Target: PTS sugar transporter subunit IIA from Amygdalobacter indicium

Target sequence: MFKNLLSSLLGKDGEAAQVVLCAPVDGQFVALKDVADPVFSGEMLGKGVAVEPSGDTLVAPAGGKVTQVFPTKHALTMQVKDAELLLHIGIDTVKLQGEGFTALVKTGDQVTKGTPLIKFDKAVLQEHKHPATVMMVICNHNEFKHFEVKDAAQVTAGDTEMVVLRK

Starting minibinder sequence: LNLEEVPETQFMAAASYWKKFKAKGYSDEETIELIADEFVEKMKPGRTKDELREMTRYVKKKYFN

Backbone model:
């Protein structure tokens, strides 16, 4: 009772206004500026991070709603509180026309942190010479006053915090 | 401009910027020019302003009517 009242008196609920995004896949941290697609590296779709995947399963970086699974299943969008996310597997992987991607969720699904979303076959991406780099981008990052990238070289899907947003 | 060879991410970026500029009250023609100006600097090895206008008109027609 008292702790909840104190949070309300200090303005917006600090934890309710905060969005924490965990790694969407196991792997190595990659700064978005170093991604081999100038649209991502130029932040034209928003601020974010990337992961060079050691794993093969994209997971939910936080609890939220899957707003769209792309027809070719190489990417999806999520709503996490006020944050609009794009999760994109690989570079130019729309050209695979769904080969190597298995959606484990549907558009409209509610999910929790760590829920498996898309399984991807890195051997298929490698065979067709597509980098497997996974991008996590906050499309409406400008709506947040605080955007923090956590400094971790190795990340664990659904566990390692990578991005903190606050209004 | 060969629309079949335009990377998906470039269409996605044009759509994102279109929404942002229209939300600020720009006309369609103003938005086309603003996107062309923005993208020509960010896509240095790629496209002319005329190609970016063509790409943006395609995005408007396909996604925003």
């Amino acid at each position: 009772m008292f702790k909840n009242l104190l949070s309300s008196l200090l303005g917006k609920d600090g934890e309710a206004a905060q969005v924490v995004l965990c790694a969407p896949v196991d792997g190595q941290f990659v700064a978005l500026k170093d991604v081999a697609d100038p649209v991502f590296s130029g932040e034209m779709l928003g601020k974010g991070v990337a992961v060079e995947p050691s794993g093969d399963t994209l997971v939910a970086p936080a609890g939220g709603k899957v707003t769209q699974v792309f027809p070719t299943k190489h990417a999806l969008t999520m709503q996490v509180k006020d944050a609009e996310l794009l999760l994109h597997i690989g570079i130019d992987t729309v050209k695979l026309q769904g080969e190597g991607f298995t959606a484990l969720v549907k558009t409209g699904d509610q999910v929790t942190k760590g829920t498996p979303l898309i399984k991807f076959d890195k051997a298929v991406l490698q065979e067709h010479k597509h980098p497997a780099t996974v991008m996590m981008v906050i499309c409406n990052h400008n709506e947040f006053k605080h955007f923090e990238v956590k400094d971790a070289a190795q990340v664990t899907a659904g566990d390692t915090e990578m991005v903190v947003l606050r209004k | 401009l060969n629309l079949e060879e335009v990377p998906e991410t470039q269409f996605m970026a044009a759509a994102s910027y279109w929404k942002k500029f229209k939300a600020k009250g720009y006309s369609d023609e103003e938005t086309i020019e603003l996107i062309a100006d923005e993208f020509v600097e960010k896509m240095k090895p790629g496209r002319t302003k005329d190609e970016l206008r063509e790409m943006t008109r395609y995005v408007k027609k396909k996604y925003f009517n």

All structures and outcomes here are computed by a model, so they are plausible predictions that no measurement has verified.

## Candidate 1

What does p.Lys42Arg, in the binder's second helix, do to the starting design?

Result: The modelled interface improves. Lys42 rests against target Met44; arginine keeps that contact and adds a hydrogen bond to the backbone of target Gly42. Its longer side chain, tipped with several hydrogen-bond donors, probably reaches the backbone more easily. Elsewhere, binder Lys44 meets target Pro38, while binder Tyr17 leaves target Met44. This candidate becomes the parent, the best design so far, on which further swaps are made.

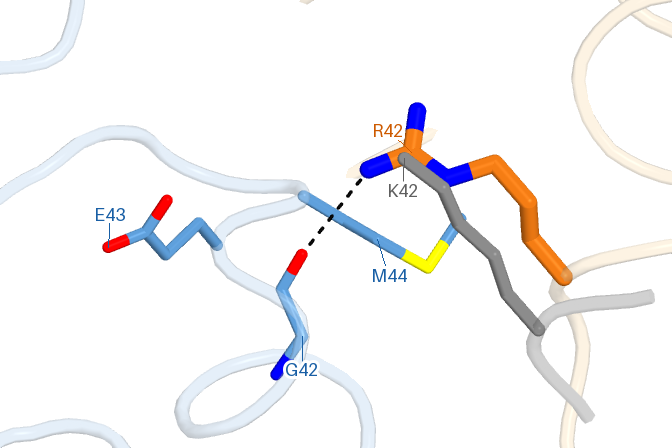
The p.Lys42Arg swap beside target Gly42, Glu43 and Met44, with the old side chain gray, the new one orange and target residues blue. Throughout, dashed lines are the polar contacts of just the one model drawn; the text follows the consensus of the predictions, so the two can differ.

## Candidate 2

How does the parent respond to p.Ala13Tyr in its first helix?

Result: The swap is predicted to be severely damaging, and is dropped. Alanine and tyrosine both touch target Met44, so the large ring gains no new partner. It may crowd a space suited to a methyl group.

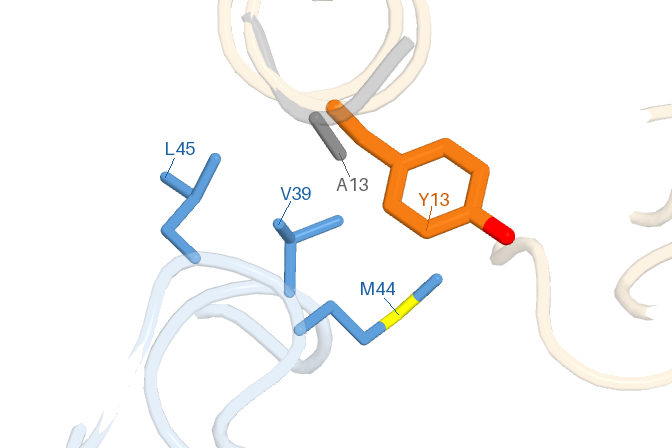
The p.Ala13Tyr swap with target Val39, Met44 and Leu45.

## Candidate 3

What follows from p.Arg42Gln together with p.Met43Pro, in the binder loop just after the second helix?

Result: The candidate ranks worse, so the parent stays. The shorter glutamine still lies against target Met44 but lacks the bond to target Gly42. Proline gives up methionine's contact with target Met44, although binder Tyr17 returns to that residue. Either swap could be responsible.

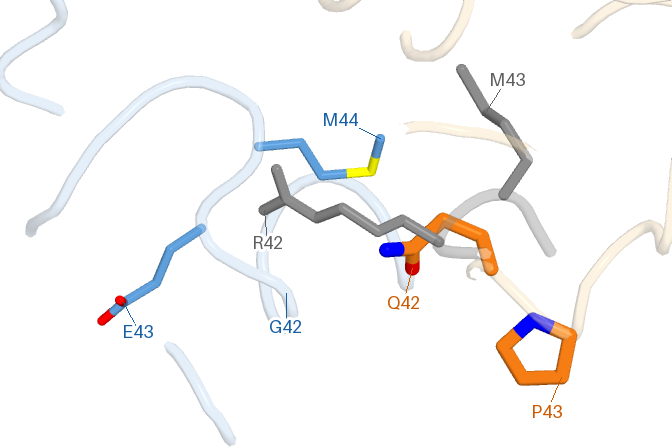
The p.Arg42Gln and p.Met43Pro swaps with target Gly42, Glu43 and Met44.

## Candidate 4

How does the binder fare with p.Glu5Lys in its opening loop and p.Ala14Val in its first helix?

Result: The pair is predicted to be beneficial. Neither position holds on to the target before or after, so contacts do not explain the gain. The charge reversal might alter long-range electrostatics, or valine might change the binder's internal packing, but their effects cannot be separated. Both join Arg42 in the new parent.

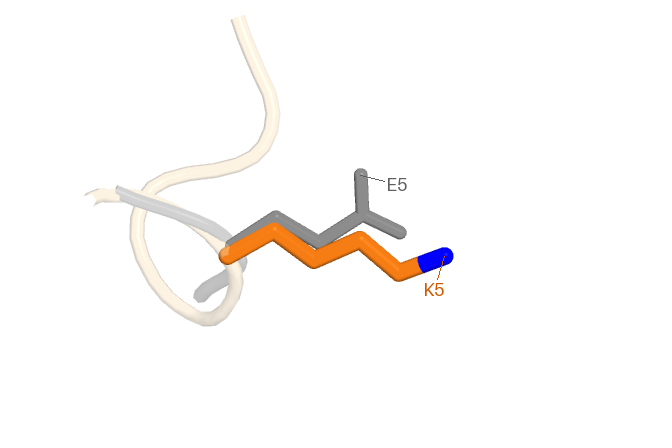
The p.Glu5Lys swap, with no target residue near enough to draw.

## Candidate 5

What happens with p.Pro7Ser in the binder's opening loop and p.Tyr63Val in its third helix?

Result: The modelled interface deteriorates, and the pair is set aside. Neither site engages the target in either form, and binder Ala13 actually gains contact with target Met44 and Leu45. The cost may arise within the binder, which loses a rigid proline and an aromatic ring.

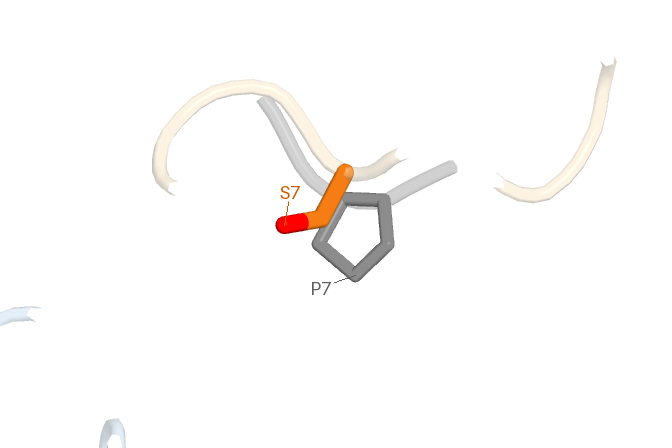
The p.Pro7Ser swap, with no target residue close enough to show.

## Candidate 6

What is the effect of p.Lys20Trp, further along the binder's first helix?

Result: This candidate ranks far worse and is discarded. In the parent, Lys20 forms a hydrogen bond to the backbone of target Cys139, whereas tryptophan only grazes target Asn142. Binder Met43 also loses touch with target Met44. A rigid ring seems a poor substitute for a flexible chain that can deliver an amino group to the backbone.

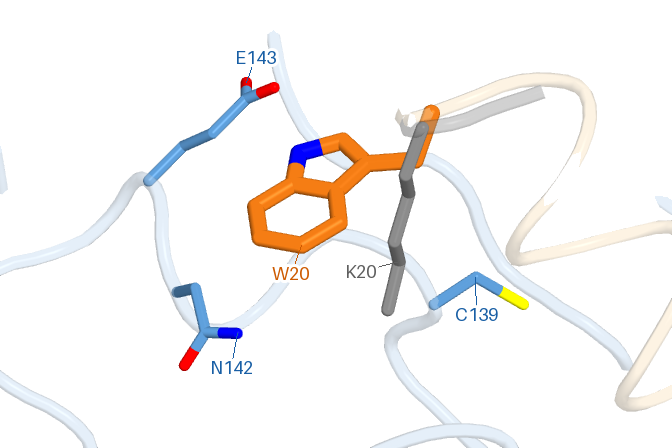
The p.Lys20Trp swap with target Cys139, Asn142 and Glu143.

## Candidate 7

How do the neighbouring first-helix swaps p.Met12Val and p.Ala13Ile affect the parent?

Result: Together they are predicted to be highly deleterious, and neither is kept. Binder Met12 had nestled among target Leu45, Phe70 and Leu86, with Ala13 brushing target Val39, Met44 and Leu45. The model can no longer place the new residues reliably against the target. Valine may be too short for the hydrophobic patch, isoleucine too bulky next door, or both.

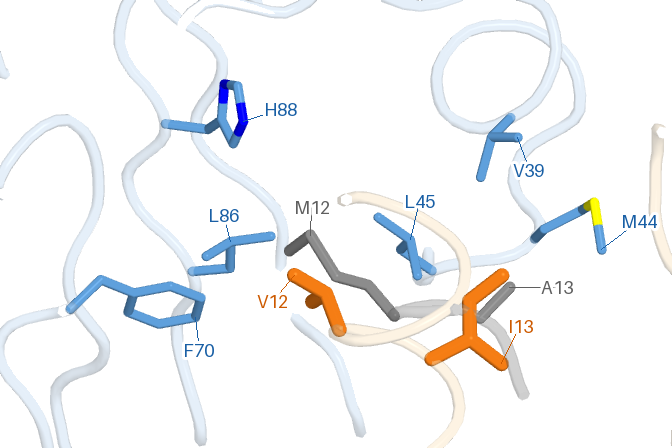
The p.Met12Val and p.Ala13Ile swaps with target Val39, Met44, Leu45, Phe70, Leu86 and His88.

## Candidate 8

What comes of pairing p.Ala13Val with p.Lys44Ile, in the loop after the binder's second helix?

Result: The combination is predicted to be damaging, leaving the parent in place. Valine presses against target Val39, Met44 and Leu45, which alanine only skims, and isoleucine retains lysine's contact with target Pro38. However, binder Arg42 loses its bond to target Gly42. Extra bulk at position 13 might nudge the partners out of alignment, though the loop swap could also be to blame.

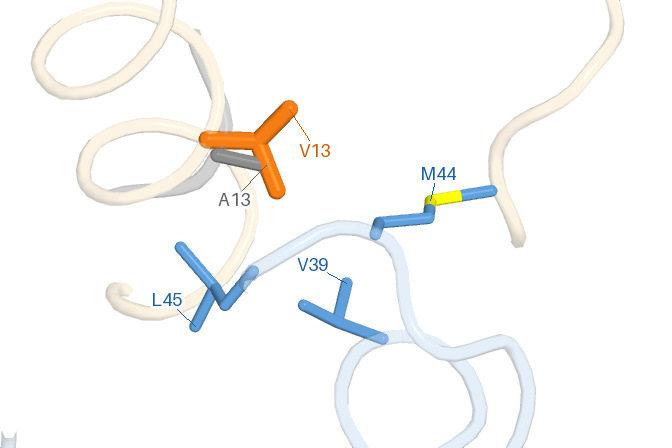
The p.Ala13Val swap with target Val39, Met44 and Leu45.

## Candidate 9

How does the binder take p.Arg42His combined with p.Lys44Tyr?

Result: The modelled interface deteriorates sharply, and both swaps are dropped. Histidine stays against target Met44, tyrosine stays against target Pro38, and binder Ala13 settles against target Met44. The bond to target Gly42 is gone, plausibly because histidine lacks arginine's reach, but tyrosine may share in the loss.

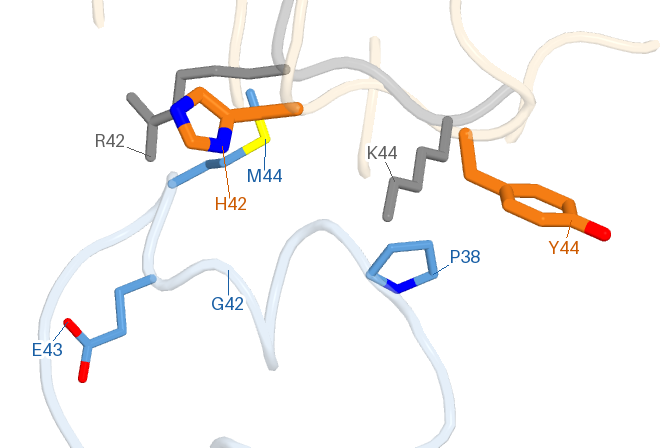
The p.Arg42His and p.Lys44Tyr swaps with target Pro38, Gly42, Glu43 and Met44.

## Candidate 10

What does p.Leu3Met do in the binder's opening loop?

Result: It is predicted to be neutral, and the parent is retained. These hydrophobic residues are similar in size, and neither makes lasting contact with the target.

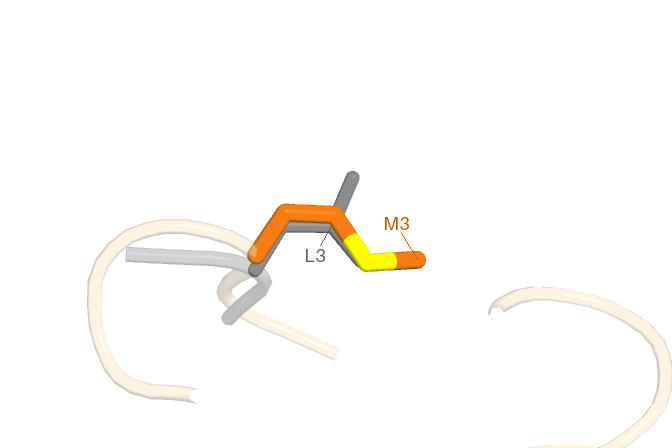
The p.Leu3Met swap, with no target residue within drawing range.

## Candidate 11

What happens when the binder carries p.Arg42Met on its own?

Result: The candidate ranks much worse and is not kept. Methionine is long and flexible, but has no charge or side-chain hydrogen-bond donor, and it holds neither target Gly42 nor Met44. The binder shifts on the target, bringing its Ala13 against target Met44 and breaking the bond from its Lys20 to target Cys139. This lone swap suggests that arginine's polar tip helps fix the whole binder in position.

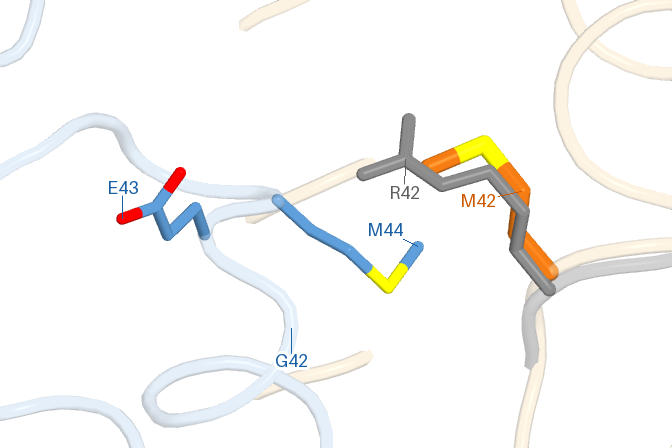
The p.Arg42Met swap with target Gly42, Glu43 and Met44.

## Candidate 12

How does p.Pro7Ser behave without a partner swap?

Result: It is predicted to be tolerated, though not enough of a change to replace the parent. Binder position 7 remains off the interface, while Ala13 gains contact with target Met44. The loss in candidate 5 therefore probably comes from p.Tyr63Val or from the combination.

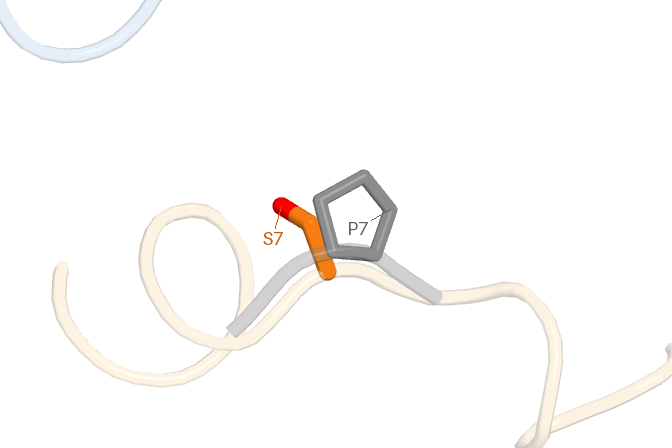
The p.Pro7Ser swap, with no target residue nearby to display.

## Candidate 13

What is the effect of p.Lys49Arg in the binder's third helix?

Result: The ranking is about the same, so the parent stands. The positive charge is preserved, and neither side chain engages the target. Unlike at binder position 42, arginine finds no target partner here.

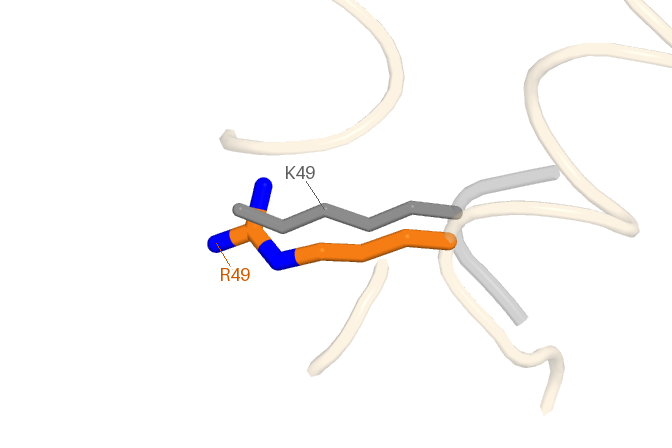
The p.Lys49Arg swap, with no target residue close enough to draw.

## Candidate 14

How does the parent respond to p.Phe39Tyr in its second helix?

Result: The swap is predicted to be strongly deleterious and is rejected. Both rings lie against target Met44, and binder Ala13 now does too, so lost contacts do not explain the drop. Tyrosine's added hydroxyl may be crowded, or buried without a hydrogen-bond partner.

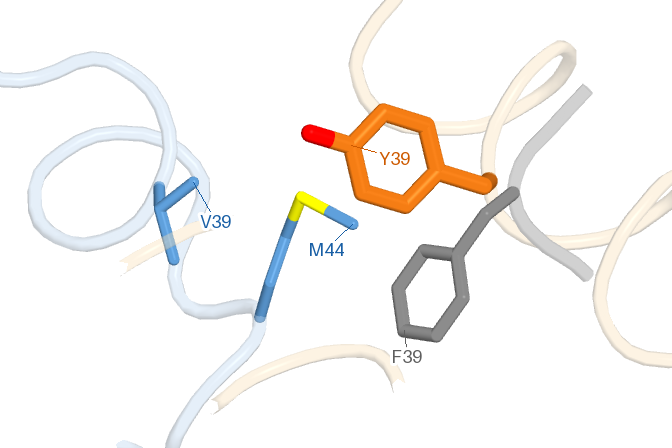
The p.Phe39Tyr swap with target Val39 and Met44.

## Candidate 15

What follows from p.Glu41Lys in the binder's second helix plus p.Lys61Arg in its third?

Result: The modelled interface is essentially unchanged, and the parent is kept. One swap reverses a charge and the other conserves one, but neither site is in regular contact with the target, before or after.

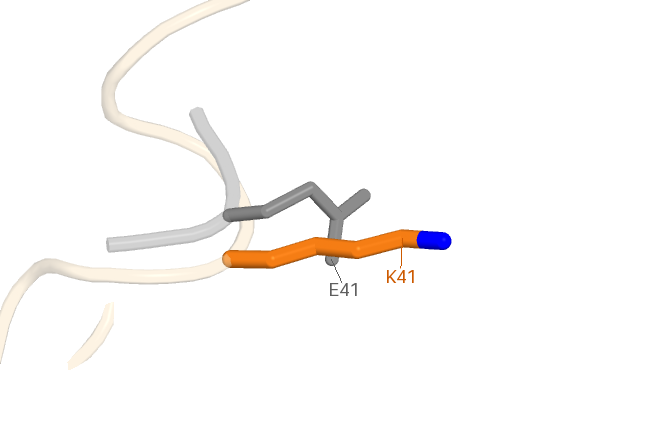
The p.Glu41Lys swap, with no target residue near enough to show.

## Candidate 16

What does p.Phe39Val do to the parent?

Result: It is predicted to be neutral and is not adopted. Valine maintains phenylalanine's contact with target Met44, which binder Ala13 also meets. Set beside candidate 14, this suggests that binder position 39 needs no ring, and accepts a smaller nonpolar side chain more readily than a longer, polar-tipped one.

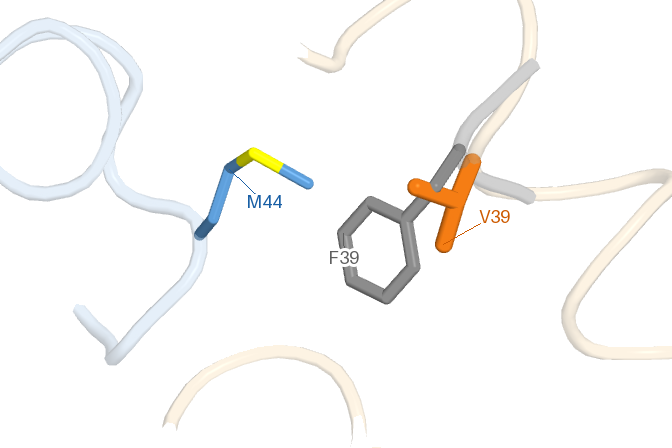
The p.Phe39Val swap with target Met44.

## Candidate 17

How do the binder's third-helix swaps p.Lys49Arg and p.Lys61Arg behave together?

Result: They rank about level with the parent, which stays. Both preserve charge at sites outside the interface, and combining them reveals no advantage.

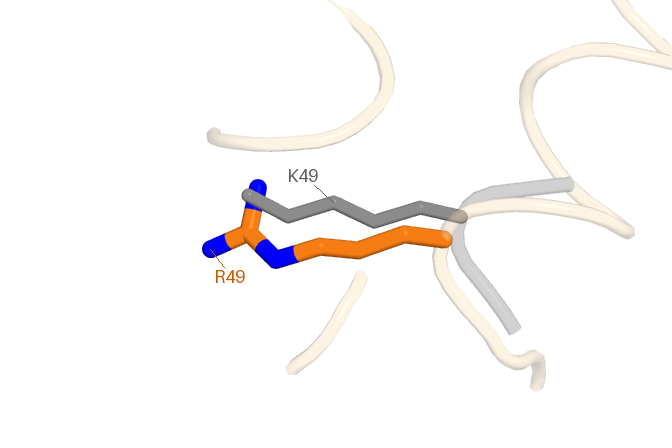
The p.Lys49Arg swap, with no target residue in range to draw.

## Candidate 18

What happens with p.Glu41Lys alone?

Result: The swap is predicted to be tolerated, without displacing the parent. Although next to binder Arg42, neither glutamate nor lysine keeps contact with the target, which probably explains why the sign of the charge matters so little.

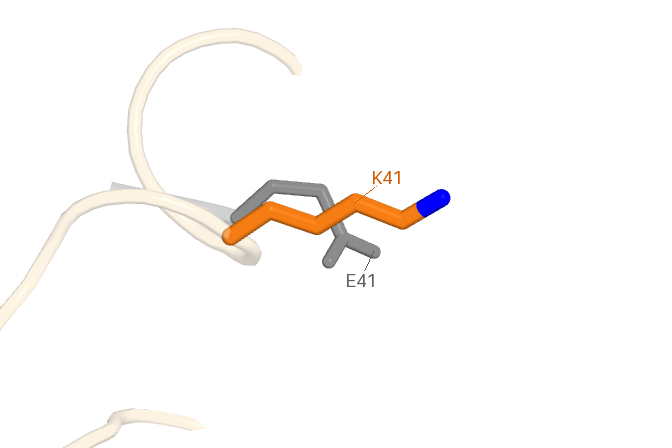
The p.Glu41Lys swap, with no target residue close enough to display.

## The final design

The best design overall is candidate 4, carrying p.Glu5Lys, p.Ala14Val and p.Lys42Arg. It ranks better than the start, and its interface is predicted with confidence.

Final sequence: LNLEKVPETQFMAVASYWKKFKAKGYSDEETIELIADEFVERMKPGRTKDELREMTRYVKKKYFN

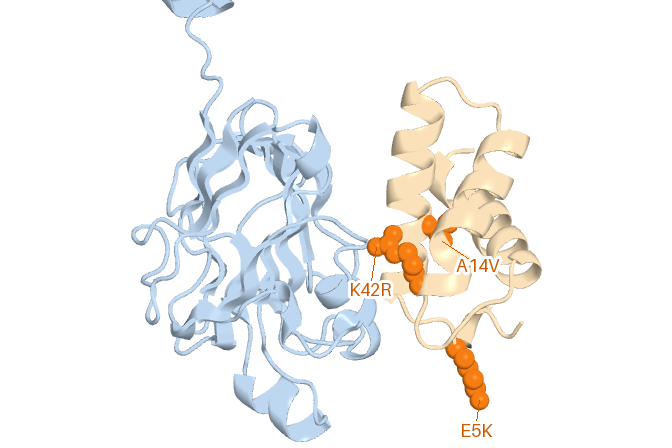
The whole final complex, with the target pale blue, the binder pale orange and the side chains that differ from the start as orange spheres.

## What this target wants

The predictions favor hydrophobic contacts supported by well-placed hydrogen bonds. On the first helix, binder Met12 covers target Leu45, Phe70 and Leu86, a patch that appears to suit a long nonpolar chain. Binder Glu8 bonds to target His74 and His88 and touches Val94, while binder Thr9 bonds to target Asp37 and lies against Val39 and Phe40. These two polar residues are never swapped, so their importance is inferred from contacts alone.

Around target Met44 sit binder Phe39, Arg42 and Met43, with binder Lys44 against target Pro38. Position 39 does comparably well with phenylalanine or valine. Long, positively charged hydrogen-bond donors are favored where the binder reaches the target's backbone: arginine at 42 for target Gly42, and lysine at 20 for target Cys139.

The predictions argue against tyrosine at binder position 39, tryptophan at 20 and giving up arginine at 42. They also favor keeping position 13 small, although only tyrosine is tested alone there. Away from the interface most swaps change little, but the modelled results support keeping Lys5 and Val14 as a pair and leaving Tyr63 in place.